The starting design was an antibody Fv modelled against the helices of a DUF465 domain-containing protein. Every structure and outcome described here came from prediction, and none was measured.

Target sequence: MKPHQERFVNEYRELKEKRDKLHAMNVKYEAGKLDFKPDCPLEILQKQESVMNQYLTVLEARALIENVTL

Starting design: VH: EVQLVQSGAEVKKPGASVKVSCKASGYTSTRRSIHWVRQAPGQGLEWIGGIHHSNGETKYRQKFQGRVTMTADTSTSTVYMELSSLRSEDTAVYYCARAYIYDGNYFSYLFFYVWGQGTLVTVSS VL: DVQVTQSPSSLSASVGDRVTITCRSSQSLQPSIARQFLSWYLHKPGKAPQLLIYEAKFRDSGVPDRFSGSGSGTDFTLTISSLQPEDFATYYCMQDLNLPLTFGQGTKVEIK

Residues are numbered sequentially along the heavy chain (HC) and light chain (LC), without an antibody numbering scheme. HC Ser29, Arg32, Arg98 and Tyr113 converged on target Glu30, while HC Tyr100, HC Phe111 and LC Tyr54 covered target His23 and Val27. The first LC loop hydrogen-bonded to target Glu60, and the second formed salt bridges with target Arg19 and Lys33. Each new design was made from the current lead, the best design up to that point.

## Design 1: LC Ala34

LC alanine 34 to methionine changed a residue whose backbone hydrogen-bonded to target Glu60. The design scored below the starting one and was dropped. Methionine lay against target Asn53 and Leu56, but LC residues 33 and 34 lost their backbone bonds to target Glu60. The longer side chain probably displaced the loop.

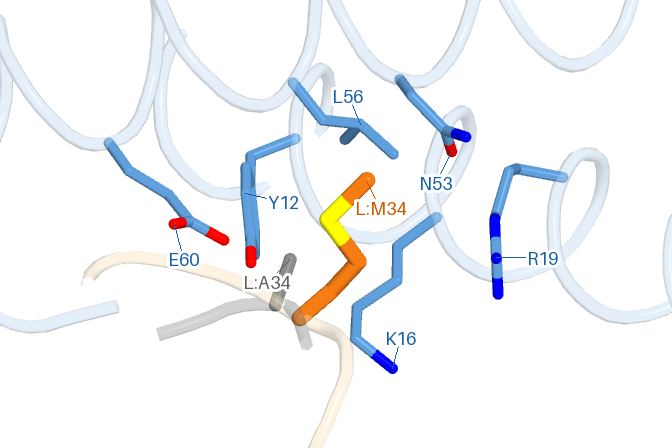
LC alanine 34 to methionine, with the old side chain gray, the new one orange, and target residues including Asn53, Leu56 and Glu60 blue. The close-ups each come from a single predicted structure, whose polar contacts are dashed; the text follows the consensus of the predictions, so the two can differ.

## Design 2: LC Asp60

LC aspartate 60 to asparagine neutralized the salt-bridge partner of target Lys33. By the model, this design was less likely to bind. Asparagine only grazed the lysine, suggesting that a similar shape could not stand in for the charge.

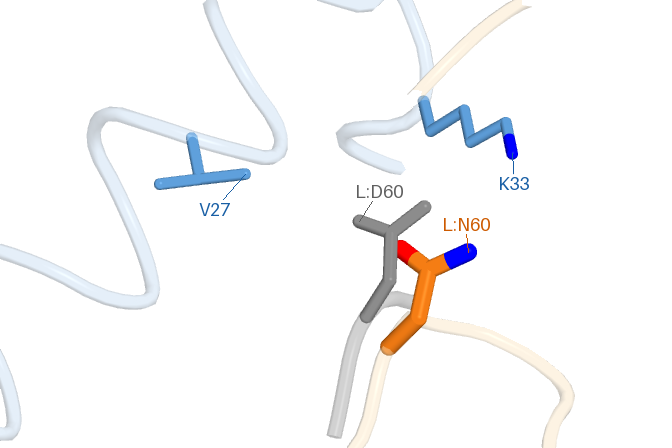
LC aspartate 60 to asparagine, near target Val27 and Lys33.

## Design 3: HC Tyr113

HC tyrosine 113 to lysine replaced a residue that hydrogen-bonded to target Glu30 and rested against Glu30 and Ala31. The design scored far below the current lead, and the model could not place it reliably. Although lysine complements glutamate in charge, it apparently could not replace the tyrosine's ring and hydroxyl.

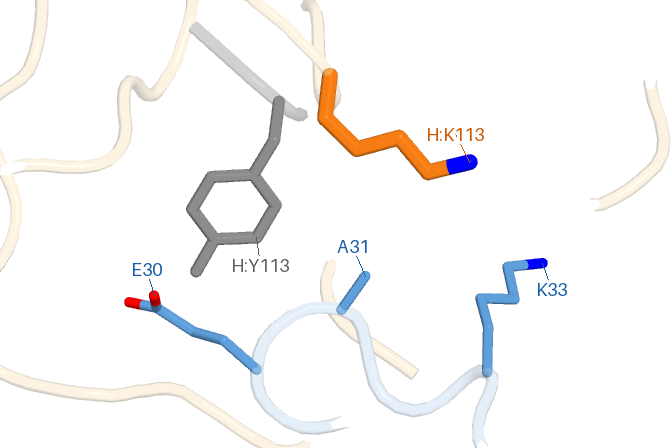
HC tyrosine 113 to lysine, with target Glu30, Ala31 and Lys33.

## Design 4: HC Thr30

HC threonine 30 to histidine altered a residue in faint contact with target Glu43. The design scored about level with the starting one, which remained the current lead. Histidine found no consistent partner, as might be expected at the rim of an interface.

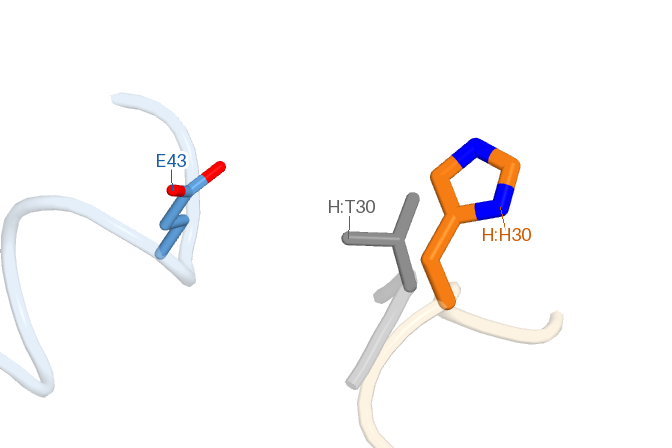
HC threonine 30 to histidine, with target Glu43.

## Design 5: HC Ile101

HC isoleucine 101 to threonine changed a residue in the third HC loop that had no stable contact with the target. This design scored above the starting one and became the current lead. The backbone of Thr101 now hydrogen-bonded to target Gln46. The side chain's effect was probably indirect, with a smaller, more polar group letting the loop settle against the helix.

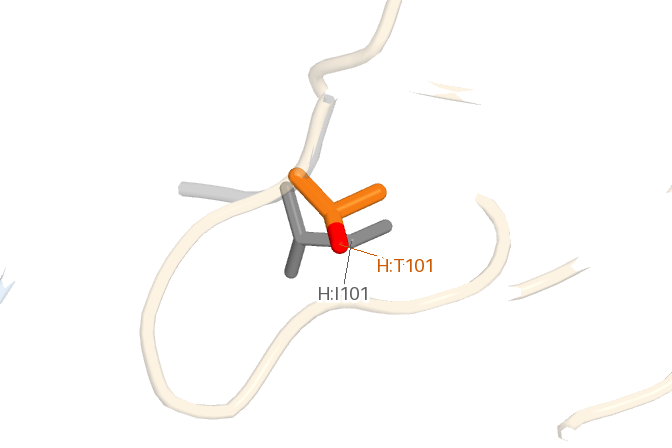
HC isoleucine 101 to threonine, with no target residue near enough to be drawn.

## Design 6: HC Arg32, LC Glu55 and LC Asp60

This design combined HC arginine 32 to asparagine, LC glutamate 55 to aspartate and LC aspartate 60 to glycine. The old residues formed salt bridges with target Glu30, Arg19 and Lys33, respectively. The arginine also hydrogen-bonded to target Gln46, and the glutamate to target His23.

The model judged the result far less likely to bind. HC Asn32 hydrogen-bonded to target Glu30 and LC Asp55 to target His23, but LC Gly60 had no lasting contact, and the salt bridges at these positions were gone. Lost charge pairing was the likely cause, though each mutation's share was unknown.

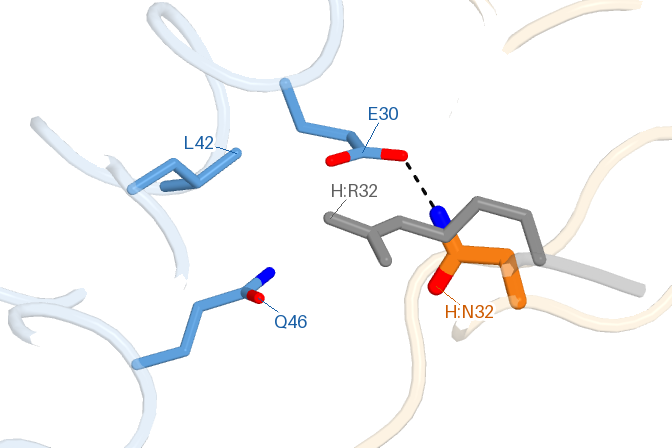
HC arginine 32 to asparagine, beside target Glu30, Leu42 and Gln46.

## Design 7: HC Arg98, LC Phe58 and LC Ser61

HC arginine 98 to lysine came with LC phenylalanine 58 to arginine and LC serine 61 to aspartate. The original residues had, in turn, paired with target Glu30, touched target Asp20 and leaned on target Lys28.

The design scored below the current lead, and the Fv shifted on the target. HC Lys98 kept the salt bridge, LC Asp61 had no steady partner, and LC Arg58 reached a different patch, at target Asn53, Leu56, Thr57 and Glu60. HC Val2 lost its backbone bond to target Ala31. The new contacts apparently did not repay the disturbance.

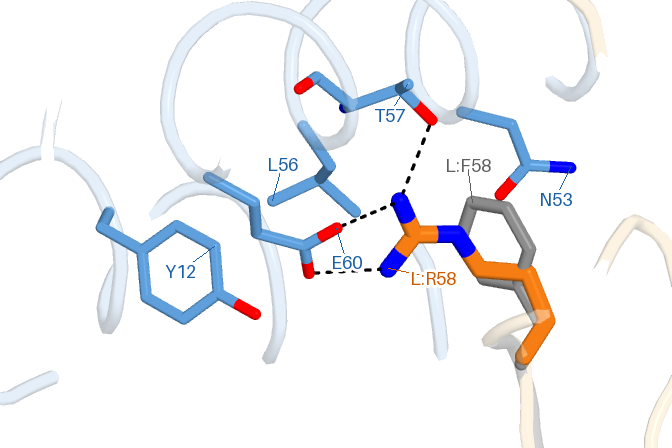
LC phenylalanine 58 to arginine, with the old binder laid onto the new pose near target Asn53, Leu56, Thr57 and Glu60.

## Design 8: HC Arg31, HC Tyr109 and LC Ile33

The mutations were HC arginine 31 to serine, HC tyrosine 109 to glutamine and LC isoleucine 33 to lysine. In the current lead, the arginine formed a salt bridge with target Glu43, and the tyrosine had no regular target contact. The isoleucine touched target Glu60 and Leu70, bonding to the glutamate through its backbone.

The combination scored above the current lead, and all three mutations were carried forward. Neither new HC residue engaged the target steadily, while LC Lys33 kept the backbone bond. The contacts did not explain the gain, and no single mutation could be credited.

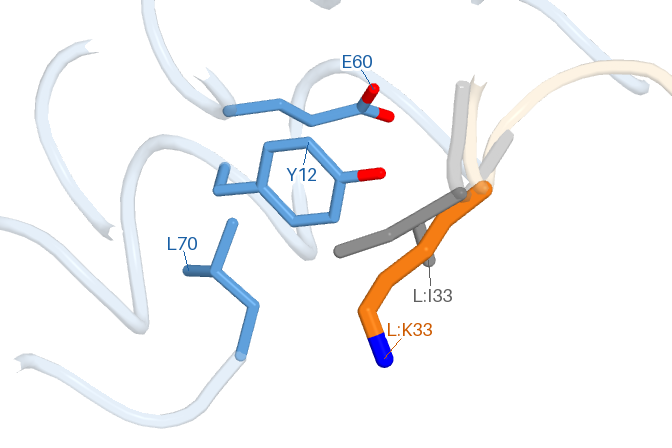
LC isoleucine 33 to lysine, with target Tyr12, Glu60 and Leu70.

## Design 9: HC Tyr113

HC tyrosine 113 to threonine put a small alcohol in place of the ring lying on target Glu30 and Ala31. The design was less likely to bind, by the model. Threonine preserved the hydrogen bond to target Glu30 but not the packing, which suggested that the ring did more than deliver a hydroxyl.

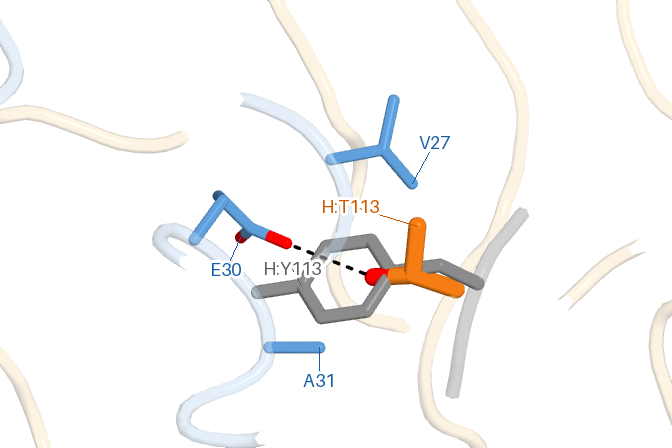
HC tyrosine 113 to threonine, near target Val27, Glu30 and Ala31.

## Design 10: HC Phe111

HC phenylalanine 111 to glutamine exchanged a ring covering target His23 and Val27 for an amide. The design scored far below the current lead, and no dependable binding arrangement emerged. A flexible, polar side chain was probably a poor cover for the flat histidine and nonpolar valine.

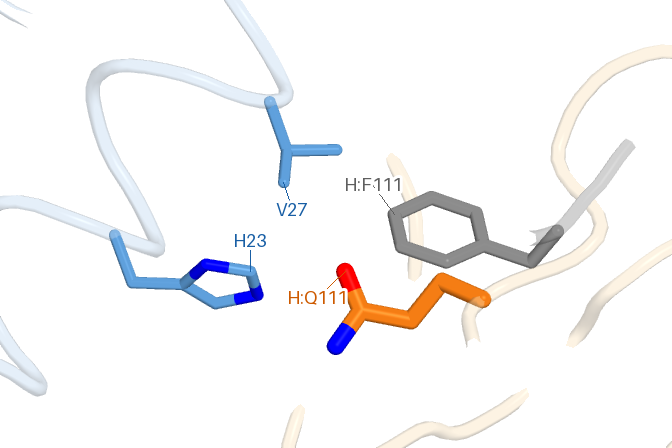
HC phenylalanine 111 to glutamine, with target His23 and Val27.

## Design 11: LC Phe58

LC phenylalanine 58 to glutamine replaced a ring that now touched target Asp20 and His23. The model rated this design less likely to bind. Glutamine made no persistent contact, and HC Tyr102 lost hydrogen bonds to target Arg19 and His23, as did HC Arg32 to target Gln46. Nonpolar bulk here may have steadied the wider interface.

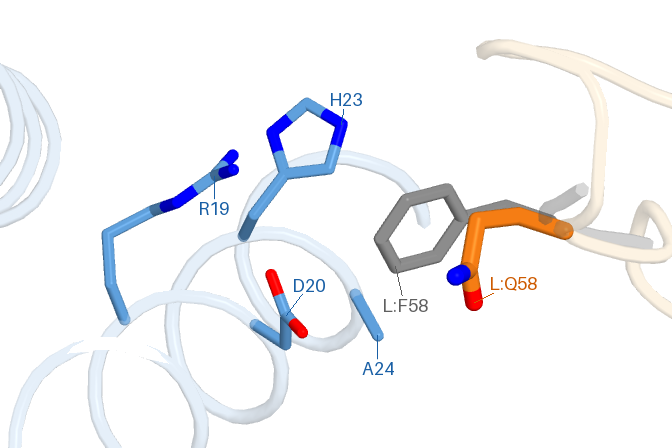
LC phenylalanine 58 to glutamine, beside target Arg19, Asp20, His23 and Ala24.

## Design 12: LC Tyr54

LC tyrosine 54 to leucine changed a framework residue resting on target His23 and Val27. The result scored far below the current lead. Leucine reached the histidine but not the valine. LC Phe58 also left target His23, and LC Lys57 lost a salt bridge to target Asp20. Hydrophobic character alone seemed insufficient without the ring's reach and flatness.

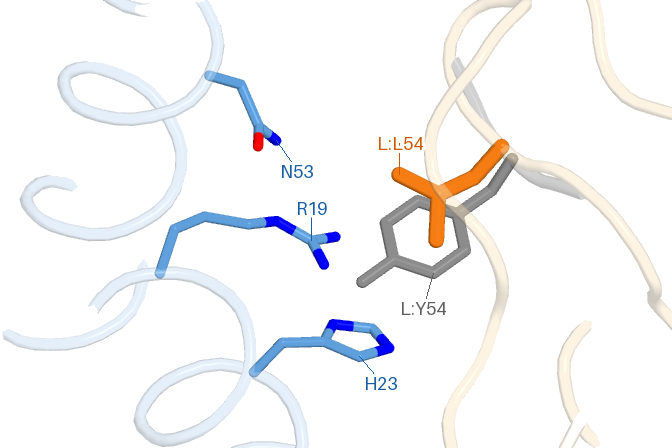
LC tyrosine 54 to leucine, with the old binder laid onto the new pose near target Arg19, His23 and Asn53.

## Design 13: HC Tyr102, LC Ser32 and LC Phe58

HC tyrosine 102 to leucine was joined by LC serine 32 to glycine and LC phenylalanine 58 to isoleucine. The tyrosine hydrogen-bonded to target Arg19, His23 and Glu49, the serine brushed target Thr57 and Glu60, and the phenylalanine lay on target Asp20 and His23.

The design scored about the same as the current lead and was not kept. HC Leu102 packed against target Gln46 and Glu49, while LC Gly32 and Ile58 only skimmed the target. The tyrosine's hydrogen bonds appeared dispensable, although gains and losses among the mutations could have cancelled.

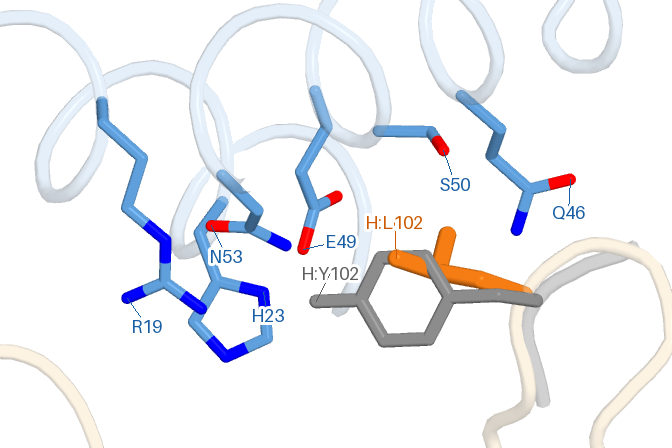
HC tyrosine 102 to leucine, with target residues including Arg19, His23, Gln46 and Glu49.

## Design 14: HC Phe111, LC Ala34 and LC Arg35

This design carried HC phenylalanine 111 to leucine, LC alanine 34 to valine and LC arginine 35 to glutamate. The phenylalanine covered target His23 and Val27, the alanine touched target Leu56 and bonded through its backbone to target Glu60, and the arginine sat near the like charge of target Arg19.

By the model it was far less likely to bind, and its placement was uncertain. Any relief of charge repulsion was perhaps outweighed by loss of the ring or crowding at LC position 34, but these effects could not be separated.

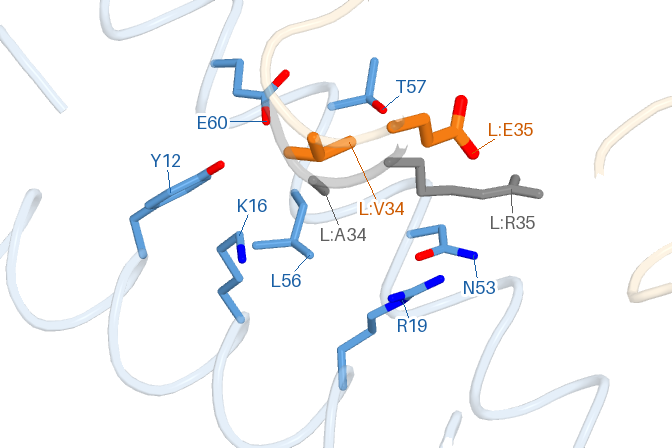
LC alanine 34 to valine and arginine 35 to glutamate, with the variant laid onto the earlier pose near target Arg19, Leu56 and Glu60.

## Design 15: LC Lys33

LC lysine 33 to leucine altered a residue that held target Glu60 through its backbone. The design scored on a par with the current lead, so lysine stayed. Leucine kept the bond and added packing against target Glu60 and Leu70, suggesting that the backbone mattered more here than the side chain.

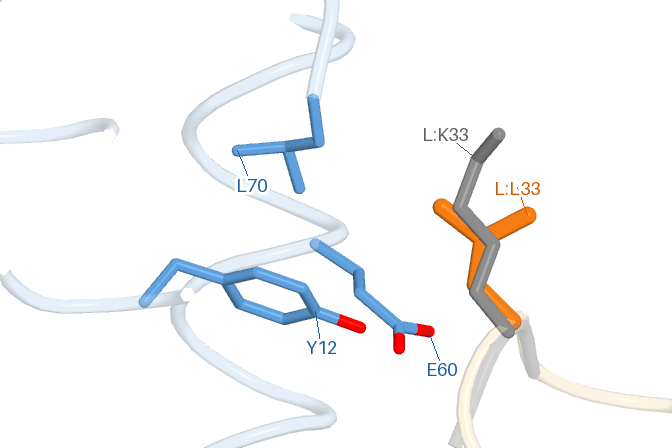
LC lysine 33 to leucine, near target Tyr12, Glu60 and Leu70.

## Design 16: HC Phe111, HC Tyr113 and LC Lys33

HC phenylalanine 111 to leucine and HC tyrosine 113 to valine were combined with LC lysine 33 to proline. The rings had covered target His23, Val27, Glu30 and Ala31, and the lysine's backbone had bonded to target Glu60.

The design scored far below the current lead and could not be positioned with confidence. Proline has no backbone amide hydrogen to donate, and both rings were gone, so any of the mutations could have contributed.

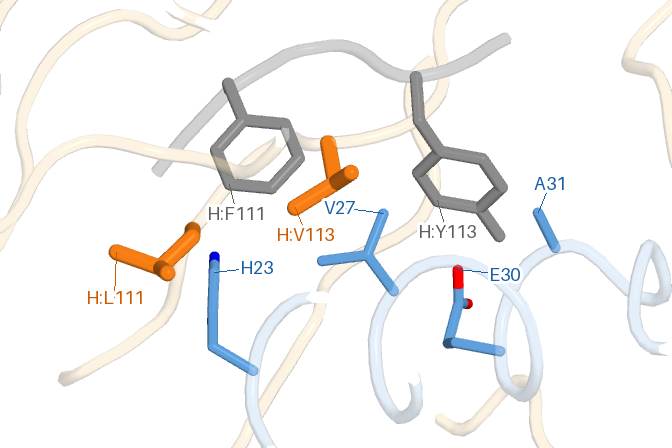
HC tyrosine 113 to valine and phenylalanine 111 to leucine, with target His23, Val27, Glu30 and Ala31.

## Design 17: HC Tyr102

HC tyrosine 102 to alanine trimmed a residue that hydrogen-bonded to target Arg19, His23 and Glu49. The design scored above the current lead and replaced it. Alanine fitted against target Gln46 and Glu49, and neighbouring HC Asp103 gained a hydrogen bond to target Asn53. The small side chain may have let the loop seat more closely. Leucine had touched the same residues without a gain, but it was bulkier and came with other mutations.

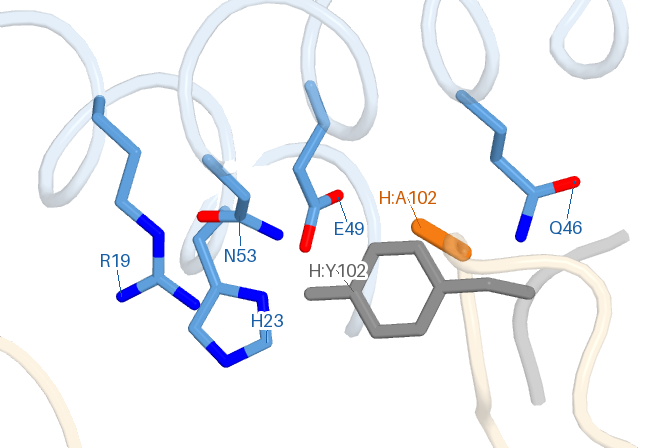
HC tyrosine 102 to alanine, among target Arg19, His23, Gln46, Glu49 and Asn53.

## The resulting Fv

Design 17 was the best overall, scoring far above the starting design with a confidently predicted interface. It carried HC Ser31, Thr101, Ala102 and Gln109, together with LC Lys33.

Final design: VH: EVQLVQSGAEVKKPGASVKVSCKASGYTSTSRSIHWVRQAPGQGLEWIGGIHHSNGETKYRQKFQGRVTMTADTSTSTVYMELSSLRSEDTAVYYCARAYTADGNYFSQLFFYVWGQGTLVTVSS VL: DVQVTQSPSSLSASVGDRVTITCRSSQSLQPSKARQFLSWYLHKPGKAPQLLIYEAKFRDSGVPDRFSGSGSGTDFTLTISSLQPEDFATYYCMQDLNLPLTFGQGTKVEIK

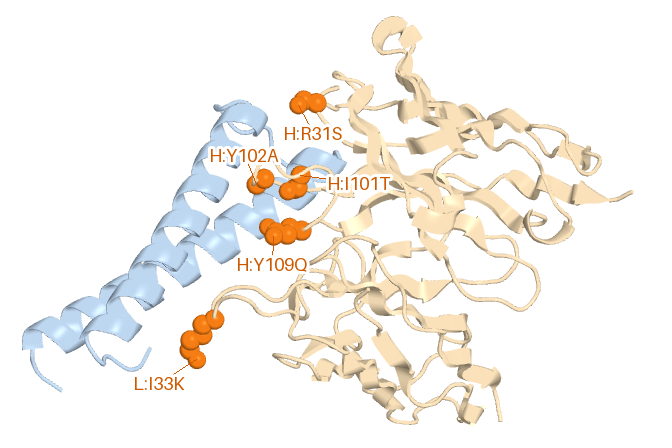
The whole final complex, with the target pale blue, the binder pale orange and the side chains that differ from the start as orange spheres.

## What the target wants from a binder

The predictions favored aromatic cover along the target helix bearing His23, Val27, Glu30 and Ala31. HC Phe111, HC Tyr113 and the framework residue LC Tyr54 supplied it, and every design that replaced one scored lower. HC Tyr100 shared this surface but was never varied. LC Phe58 fared better than glutamine, while isoleucine was tolerated in a combination.

Around the rings, the model favored keeping complementary charges: HC Arg32 and Arg98 at target Glu30, and LC Glu55 at target Arg19, although these were changed only in combinations. Aspartate was preferred to asparagine at LC position 60, even though its salt bridge was absent from the final interface.

In the loops, the predictions favored small residues at HC positions 101 and 102, facing target Gln46 and Glu49, and a backbone at LC positions 33 and 34 free to bond with target Glu60. LC position 33 accepted lysine or leucine, whereas position 34 did better with alanine than methionine. The changes to avoid, by the model, were removing the central rings, stripping the charge pairs around them, and adding bulk that cost backbone hydrogen bonds.